A nanobody against the universal stress protein UspA3

The starting design is a nanobody that sits against a helix of its target, the universal stress protein UspA3 from Methanobrevibacter.

Target sequence: MYKKILLPTDGSEFAEQEICKVKNVLDPEGEVVIVSVAMKIRPAQFQSKENVAEINKSLISESEAYAEHMKVQLEKMGVNSKIRVVCGRPAEKIEQVASEEGVDLIIISSSGKTGLHKFIIGSVAEKVLSIAKRDVLLVHE

Starting nanobody: DVQLQESGGGLVQAGGSLRLSCAASGSTISDYSTGWWRQAPGKEREFVARISREGLTFLADSVKGRFTISIDSAENTLALQMNRLKPEDTAVYYCFALRENLYWGQGTQVTVSS

Modelled complex:
């Protein structure tokens, strides 16, 4: 049983079965850290700094909404959780948050939003597997 | 790469409505986060609305309650329904598609007369 599990979310829906898998490996007194990574856009040649800031604000709000939705689902199942919304490259930030929070397991889906690559592991999952310094549980959809 | 073409702009009296459409080609529009920017004469482009790949909608405060953003997957189009239009909504409206890169349409003029 793990005491602190990191669960990244990119807004793709997980079946209730995946949330039940978290509960099956989590210590009864354990905690889930939900992480959502916002990939902010950078200014383009023809866009003002203010316009880029507004769309980036909406991207951060989107990540917050995904994390909050997952927190509500975990709470319905009696799972204690907290949220981390961070900006940057997904795999690197996932590992960074895992280190900062002292998690002992990362649970990650084999594919996220790509869907089209059923025969290959998604690029975020592949990178997390290569850089993680703790146990990783890969969930197939 | 995705190519975007706006349509539906025009002249309308204050209080009226318009529906803008953005046709996507070269890619499936639902694979992107898509939305609308606008630029009024002498002003910077400003964010109007965005719909995420998962269907969440985000609207600028200035248009909340008046504008609605939607995707028609069957037609591969993005739409902006604009109600209770005001003269300050006068602008060129651009659709955009965002994934790793940001792609723009050519713009359609909306003019709201008082």
């Amino acid at each position: 049983m793990y005491k602190k599990i990191l669960l990244p979310t990119d807004g793709s829906e997980f079946a209730e079965q995946e949330i039940c898998k978290v509960k099956n490996v989590l210590d009864p007194e354990g905690e889930v850290v939900i992480v959502s990574v916002a990939m902010k856009i950078r200014p383009a040649q023809f866009q003002s700094k203010e316009n880029v800031a507004e769309i980036n604000k909406s991207l951060i709000s989107e990540s917050e909404a995904y994390a909050e939705h997952m927190k509500v689902q975990l709470e319905k199942m009696g799972v204690n959780s907290k949220i981390r919304v961070v900006c940057g490259r997904p795999a690197e930030k996932i590992e960074q948050v895992a280190s900062e929070e002292g998690v002992d397991l990362i649970i990650i889906s084999s594919s996220g939003k790509t869907g089209l690559h059923k025969f290959i592991i998604g690029s975020v999952a592949e990178k997390v597997l290569s850089i993680a310094k703790r146990d990783v549980l890969l969930v197939h959809e | 790469d995705v190519q975007l073409q706006e349509s539906g702009g025009g002249l309308v009296q204050a209080g009226g409505s318009l529906r803008l459409s953005c046709a996507a080609s070269g890619s499936t529009i639902s694979d992107y986060s898509t939305g609308w920017w606008r630029q009024a004469p002498g002003k910077e482009r400003e964010f109007v609305a965005r719909i995420s790949r998962e269907g969440l909608t985000f609207l600028a405060d200035s248009v909340k309650g008046r504008f609605t953003i939607s995707i028609d997957s069957a037609e591969n189009t993005l739409a902006l329904q604009m109600n209770r239009l005001k003269p300050e909504d006068t602008a060129v409206y651009y659709c955009f598609a965002l994934r790793e890169n940001l792609y723009w349409g050519q713009g359609t003029q909306v003019t709201v007369s008082s």

Numbering is sequential along each chain and follows no antibody scheme. Every structure and every effect on binding here is a computational judgment of a predicted interface, and none is measured.

The binder's CDR2 lies along the helix. Its R50 touches target I55 and L59, hydrogen-bonds to S58 and forms a salt bridge with E62, while binder S52, E54, L56 and F58 gather around target E62 and Y66. In CDR3, F96 rests on target I55, and L98 on I41 and L59. Framework residues W37, E44, R45 and F47 meet the target between S48 and I55. This is the first parent sequence, and a variant replaces its parent only when predicted to bind better.

Basically, R50L/E54R/L98I pushes predicted binding sharply downward. The variant cannot be placed reliably on the target. Leucine cannot reproduce the polar bonds of R50 to target S58 and E62, and E54R reverses a charge beside target G11 and Y66, but no single mutation can be blamed.

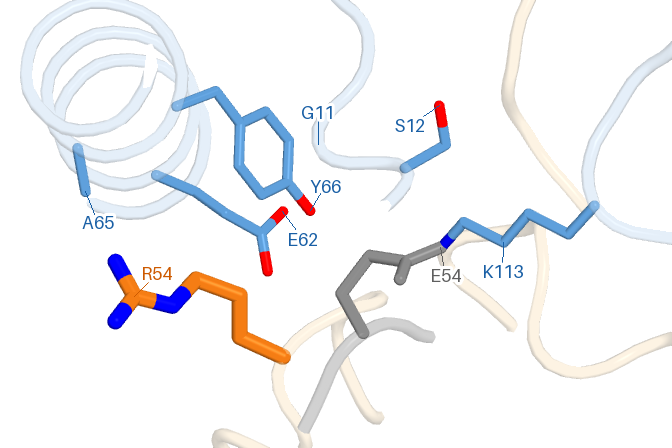
E54R near target G11, Y66 and K113, with the old side chain gray, the new one orange and target residues blue. Each close-up shows one of several predicted models, with close polar atoms joined by dashes; some don't hold up in repeat predictions, and the text doesn't count them.

Were the binder to take on L56V, the predicted result would be a large loss of binding. Leucine lies against target E62 and Y66, and with valine no dependable pose emerges. The shorter side chain may fail to reach that surface, although this hardly explains so large an effect.

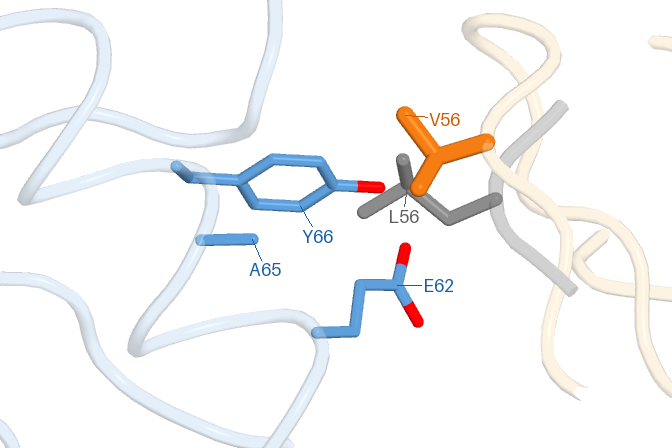
L56V beside target E62, A65 and Y66.

Once S52G/E54W/L98I is in the sequence, affinity is expected to be lower. Tryptophan bonds to the backbone of target D10 and spreads onto S12 and K113, and isoleucine adds target I55. Glycine, however, gives up the hydrogen bond to target Y66, and framework contacts with target N51 fall away. The losses apparently outweigh the added packing.

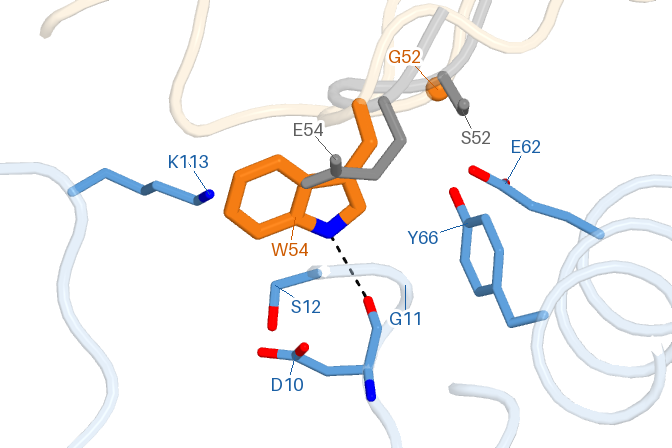
E54W and S52G with target D10, E62, Y66 and K113.

L98N drives modelled binding far downward and leaves the nanobody's placement uncertain. Leucine touches the hydrophobic target residues I41 and L59. Asparagine is similar in size but polar, and probably sheds water there without finding a hydrogen-bond partner.

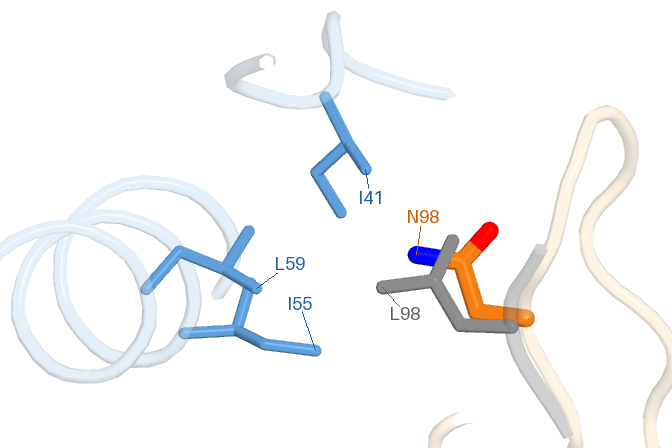
L98N laid onto the parent's pose, with target I41, I55 and L59.

Were the binder to take on E54H/L98F/L102Q, the result would be a predicted improvement in binding. Histidine stays against target G11 and Y66 and adds a hydrogen bond to the D10 backbone. Phenylalanine keeps target I41 and L59 and extends to M39 and K40. Where L102 has no lasting contact, glutamine touches target I41 and hydrogen-bonds to Q47 and the R42 backbone.

The pose also shifts, and the backbone of binder R45 trades target N51 for F46. This variant alone cannot apportion the credit, and all three mutations enter the parent sequence.

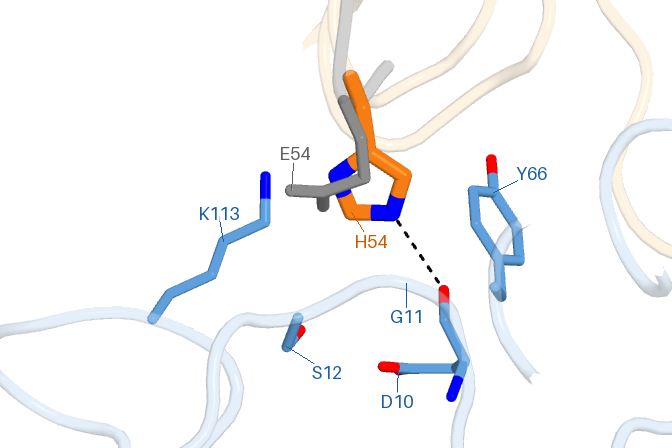
E54H with target D10, G11 and Y66.

Once S52N is in the sequence, computed affinity is higher. In the shifted pose serine only grazes target E62, whereas the longer asparagine donates a hydrogen bond to it, the likely source of the gain. N52 is carried forward.

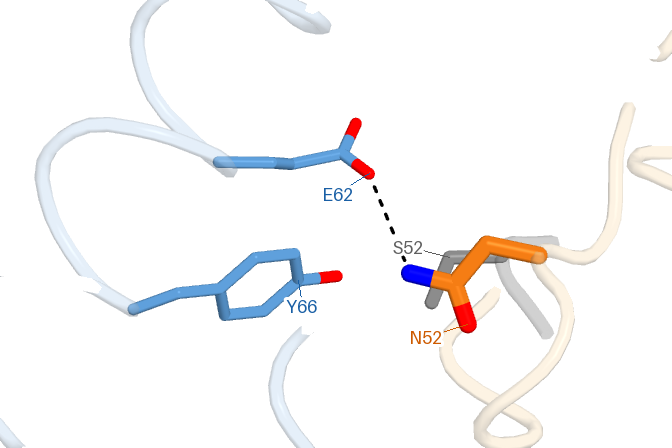
S52N beside target E62 and Y66.

Basically, F98T pushes predicted binding steeply downward. The ring covers target M39, K40 and I41, but threonine reaches only I41, and binder E44 and Q102 lose their contacts with target Q47. A small side chain seems unable to support this target loop.

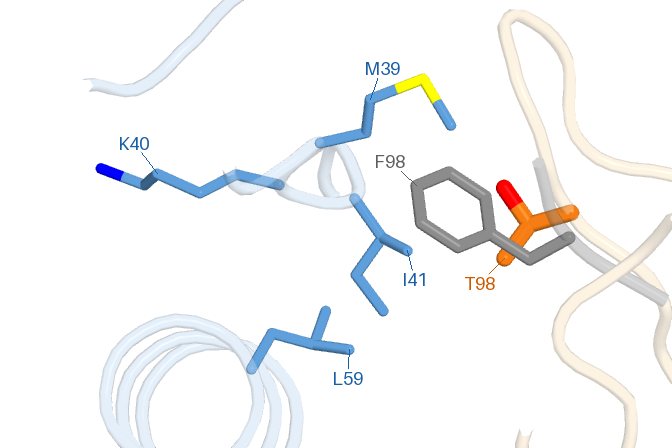
F98T with target M39, K40, I41 and L59.

With D31Y/N52S/F98W, the expected result would be a loss of binding. D31 only skims target K113, while tyrosine settles on L116 and I120. But serine forfeits the bond to target E62, and tryptophan lies on target I41 and L59, leaving M39 and K40. Undoing S52N plausibly contributes, though the effects cannot be separated.

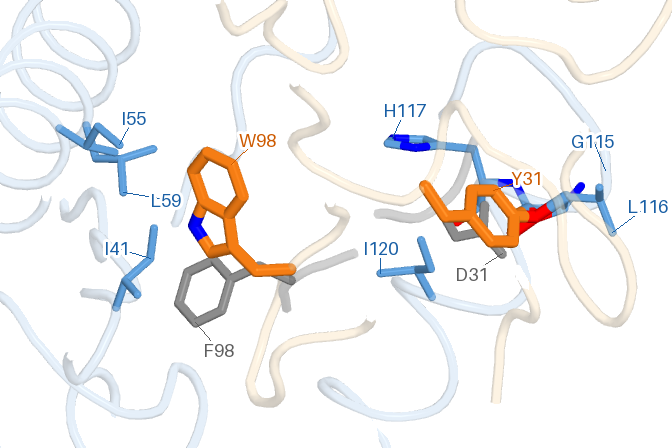
F98W and D31Y with target I41, L59, L116 and I120.

Once Q102L is in the sequence, predicted affinity is much lower. Leucine finds packing against target I41, Q45 and F46, but cannot make glutamine's hydrogen bonds to R42 and Q47. The backbone pairing of binder R45 with target F46 and S48 also goes. Nonpolar contact appears to be a poor substitute for those bonds.

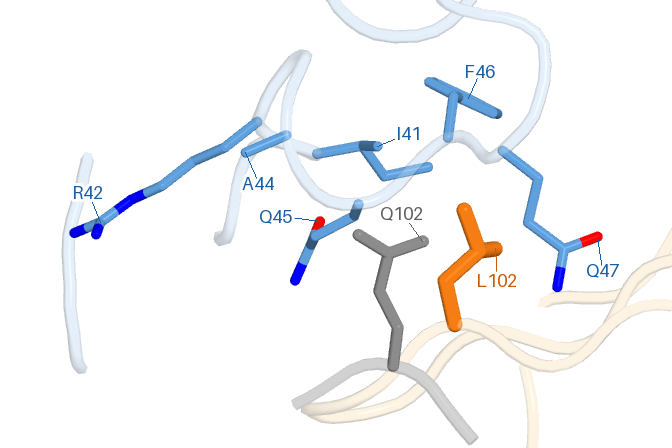
Q102L with target I41, R42, Q45, F46 and Q47.

R50V/F58L/F96Y sends computed binding far downward, with no trustworthy pose to inspect. In the parent, R50 bonds to target S58 and E62, F58 leans on E62, and F96 on I41. Removing the arginine is again a reasonable suspect, but again it is not the only change.

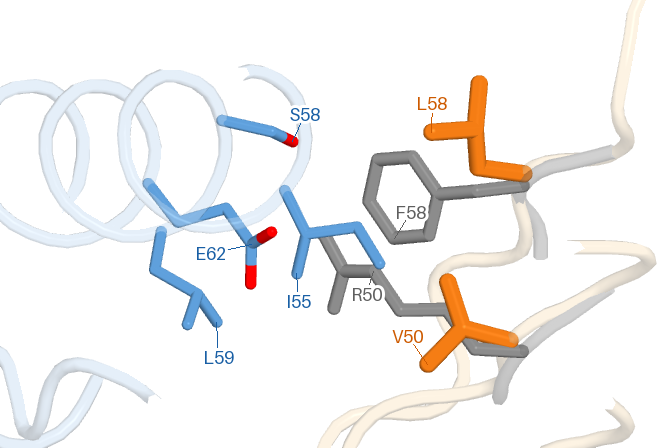
F58L and R50V laid onto the parent's pose, with target I55, S58, L59 and E62.

Were the binder to take on R99F, modelled binding would improve. Arginine merely brushes target M39, while phenylalanine nestles against M39 and V124, a nonpolar patch that presumably suits a ring better than a charge. Binder E100 also gains contact with target P90, and R50 with target I55. F99 joins the parent sequence.

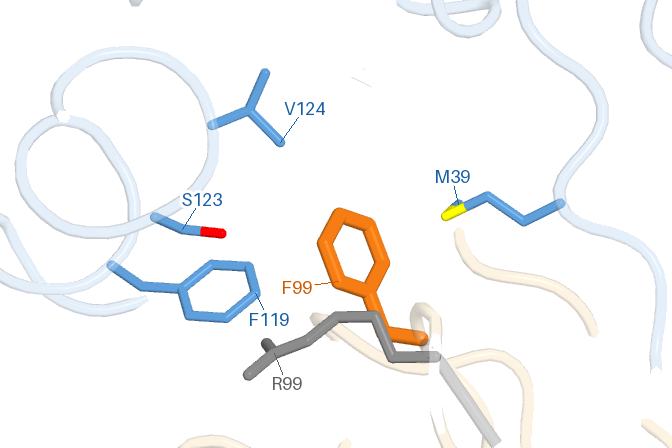
R99F with target M39, F119, S123 and V124.

Once T28D/S30A/F99I is in place, affinity is predicted to be lower. Positions 28 and 30 have little or no target contact before or after. Isoleucine loses target V124 and scarcely reaches M39, and binder E100 leaves target P90. The contacts point toward position 99, although the CDR1 mutations may also matter.

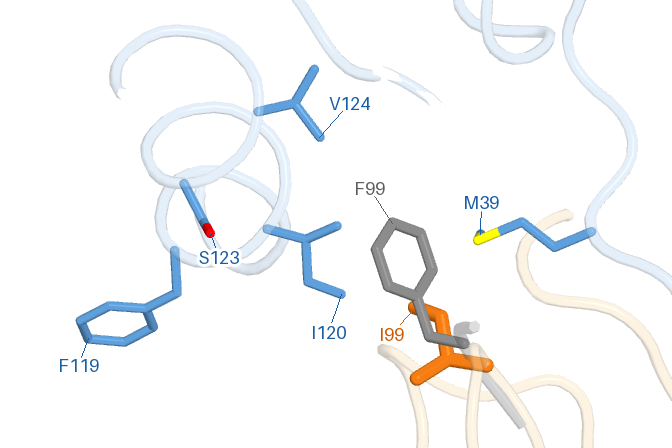
F99I with target M39, F119 and V124.

Basically, Q102L, now on the parent carrying F99, pushes expected binding strongly downward. The hydrogen bonds to target R42 and Q47 vanish, leucine makes only glancing contact with I41 and Q47, and binder W104 comes off target F46. The same result in two backgrounds strengthens the case for a polar side chain here.

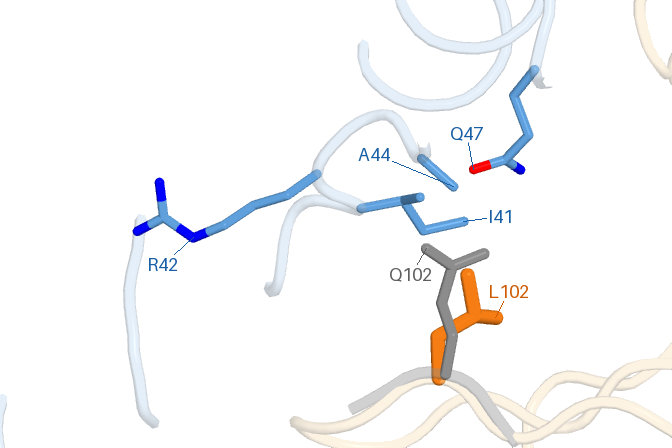
Q102L with target I41, R42, A44 and Q47.

Were the binder to take on F98I, a large loss of binding would be expected. Like threonine, isoleucine keeps target I41 but gives up M39 and K40, and farther away binder N52 loses its bond to target E62. Being hydrophobic is evidently not enough at this position.

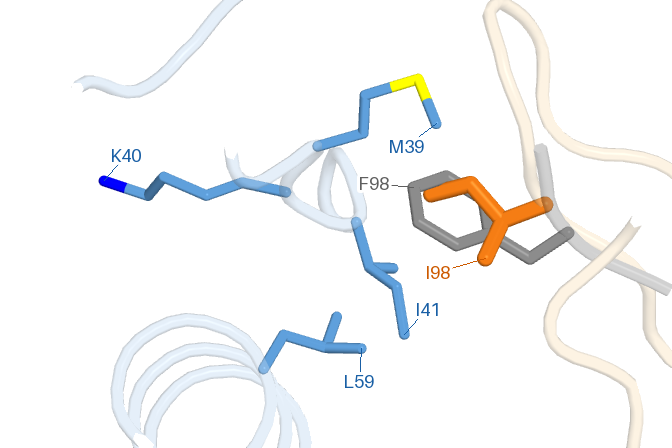
F98I with target M39, K40, I41 and L59.

Once N101Y is in the sequence, computed affinity is about unchanged. Asparagine hardly meets target R89, and tyrosine hydrogen-bonds to it. The new bond may do little more than replace bonds to water, and the parent keeps N101.

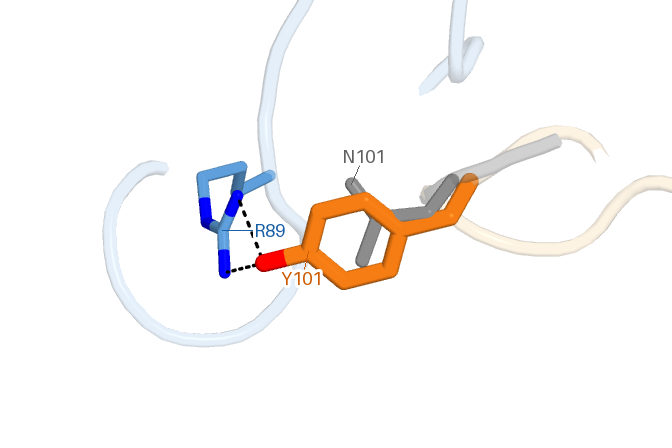
N101Y beside target R89.

N101L moves predicted binding essentially nowhere. Leucine loses even the faint contact with target R89, which suggests that position 101 contributes little. The parent sequence stands.

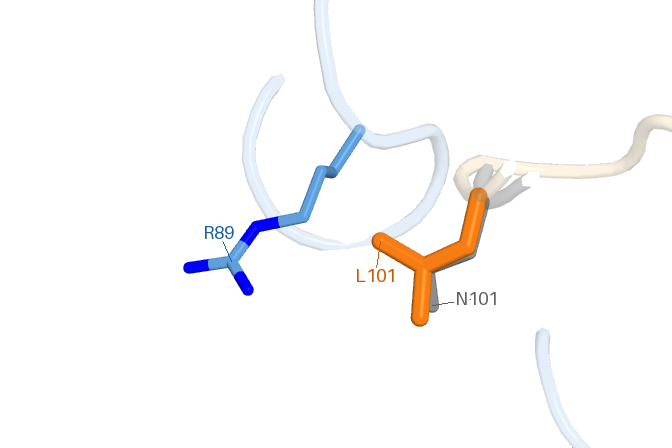
N101L beside target R89.

Were the binder to take on F98L, the modelled result would be a loss of binding. Leucine holds target M39 and K40 but loses I41, and binder Q102 loses its bond to target Q47. The penalty is milder than with threonine or isoleucine, perhaps because leucine branches farther from the backbone, as phenylalanine does.

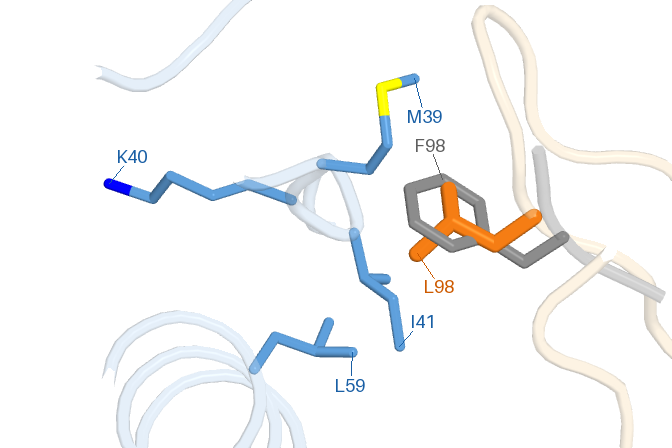
F98L with target M39, K40, I41 and L59.

The best design overall carries S52N/E54H/L98F/R99F/L102Q. It is predicted to bind far better than the start, and its interface is modelled with confidence.

Final nanobody: DVQLQESGGGLVQAGGSLRLSCAASGSTISDYSTGWWRQAPGKEREFVARINRHGLTFLADSVKGRFTISIDSAENTLALQMNRLKPEDTAVYYCFAFFENQYWGQGTQVTVSS

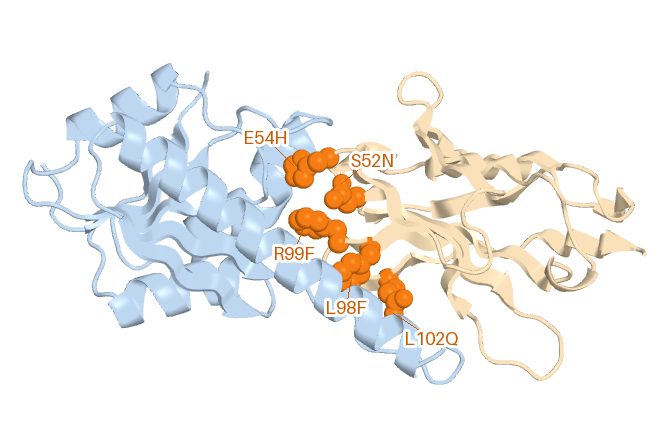
The final complex, with the target pale blue, the binder pale orange and the side chains that differ from the start as orange spheres.

Against UspA3, the predictions favor a CDR3 that combines aromatic packing with polar bonds to the target's loop. Phenylalanine at 98 spans target M39 to I41, phenylalanine at 99 covers M39 and V124, and glutamine at 102 bonds to R42 and Q47. Framework W37, E44, R45 and W104 hold the adjoining target stretch around Q47, and binder E100 pairs with target R89, though no variant tests these positions.

In CDR2, the predictions favor hydrogen-bond donors facing target E62: asparagine at 52 and probably arginine at 50. Histidine at 54 reaches the target D10 backbone, but its own contribution is not isolated. Position 101 tolerates both replacements tried. The predictions argue against smaller or beta-branched side chains at 98, leucine at 102 and, at least in the starting pose, valine at 56.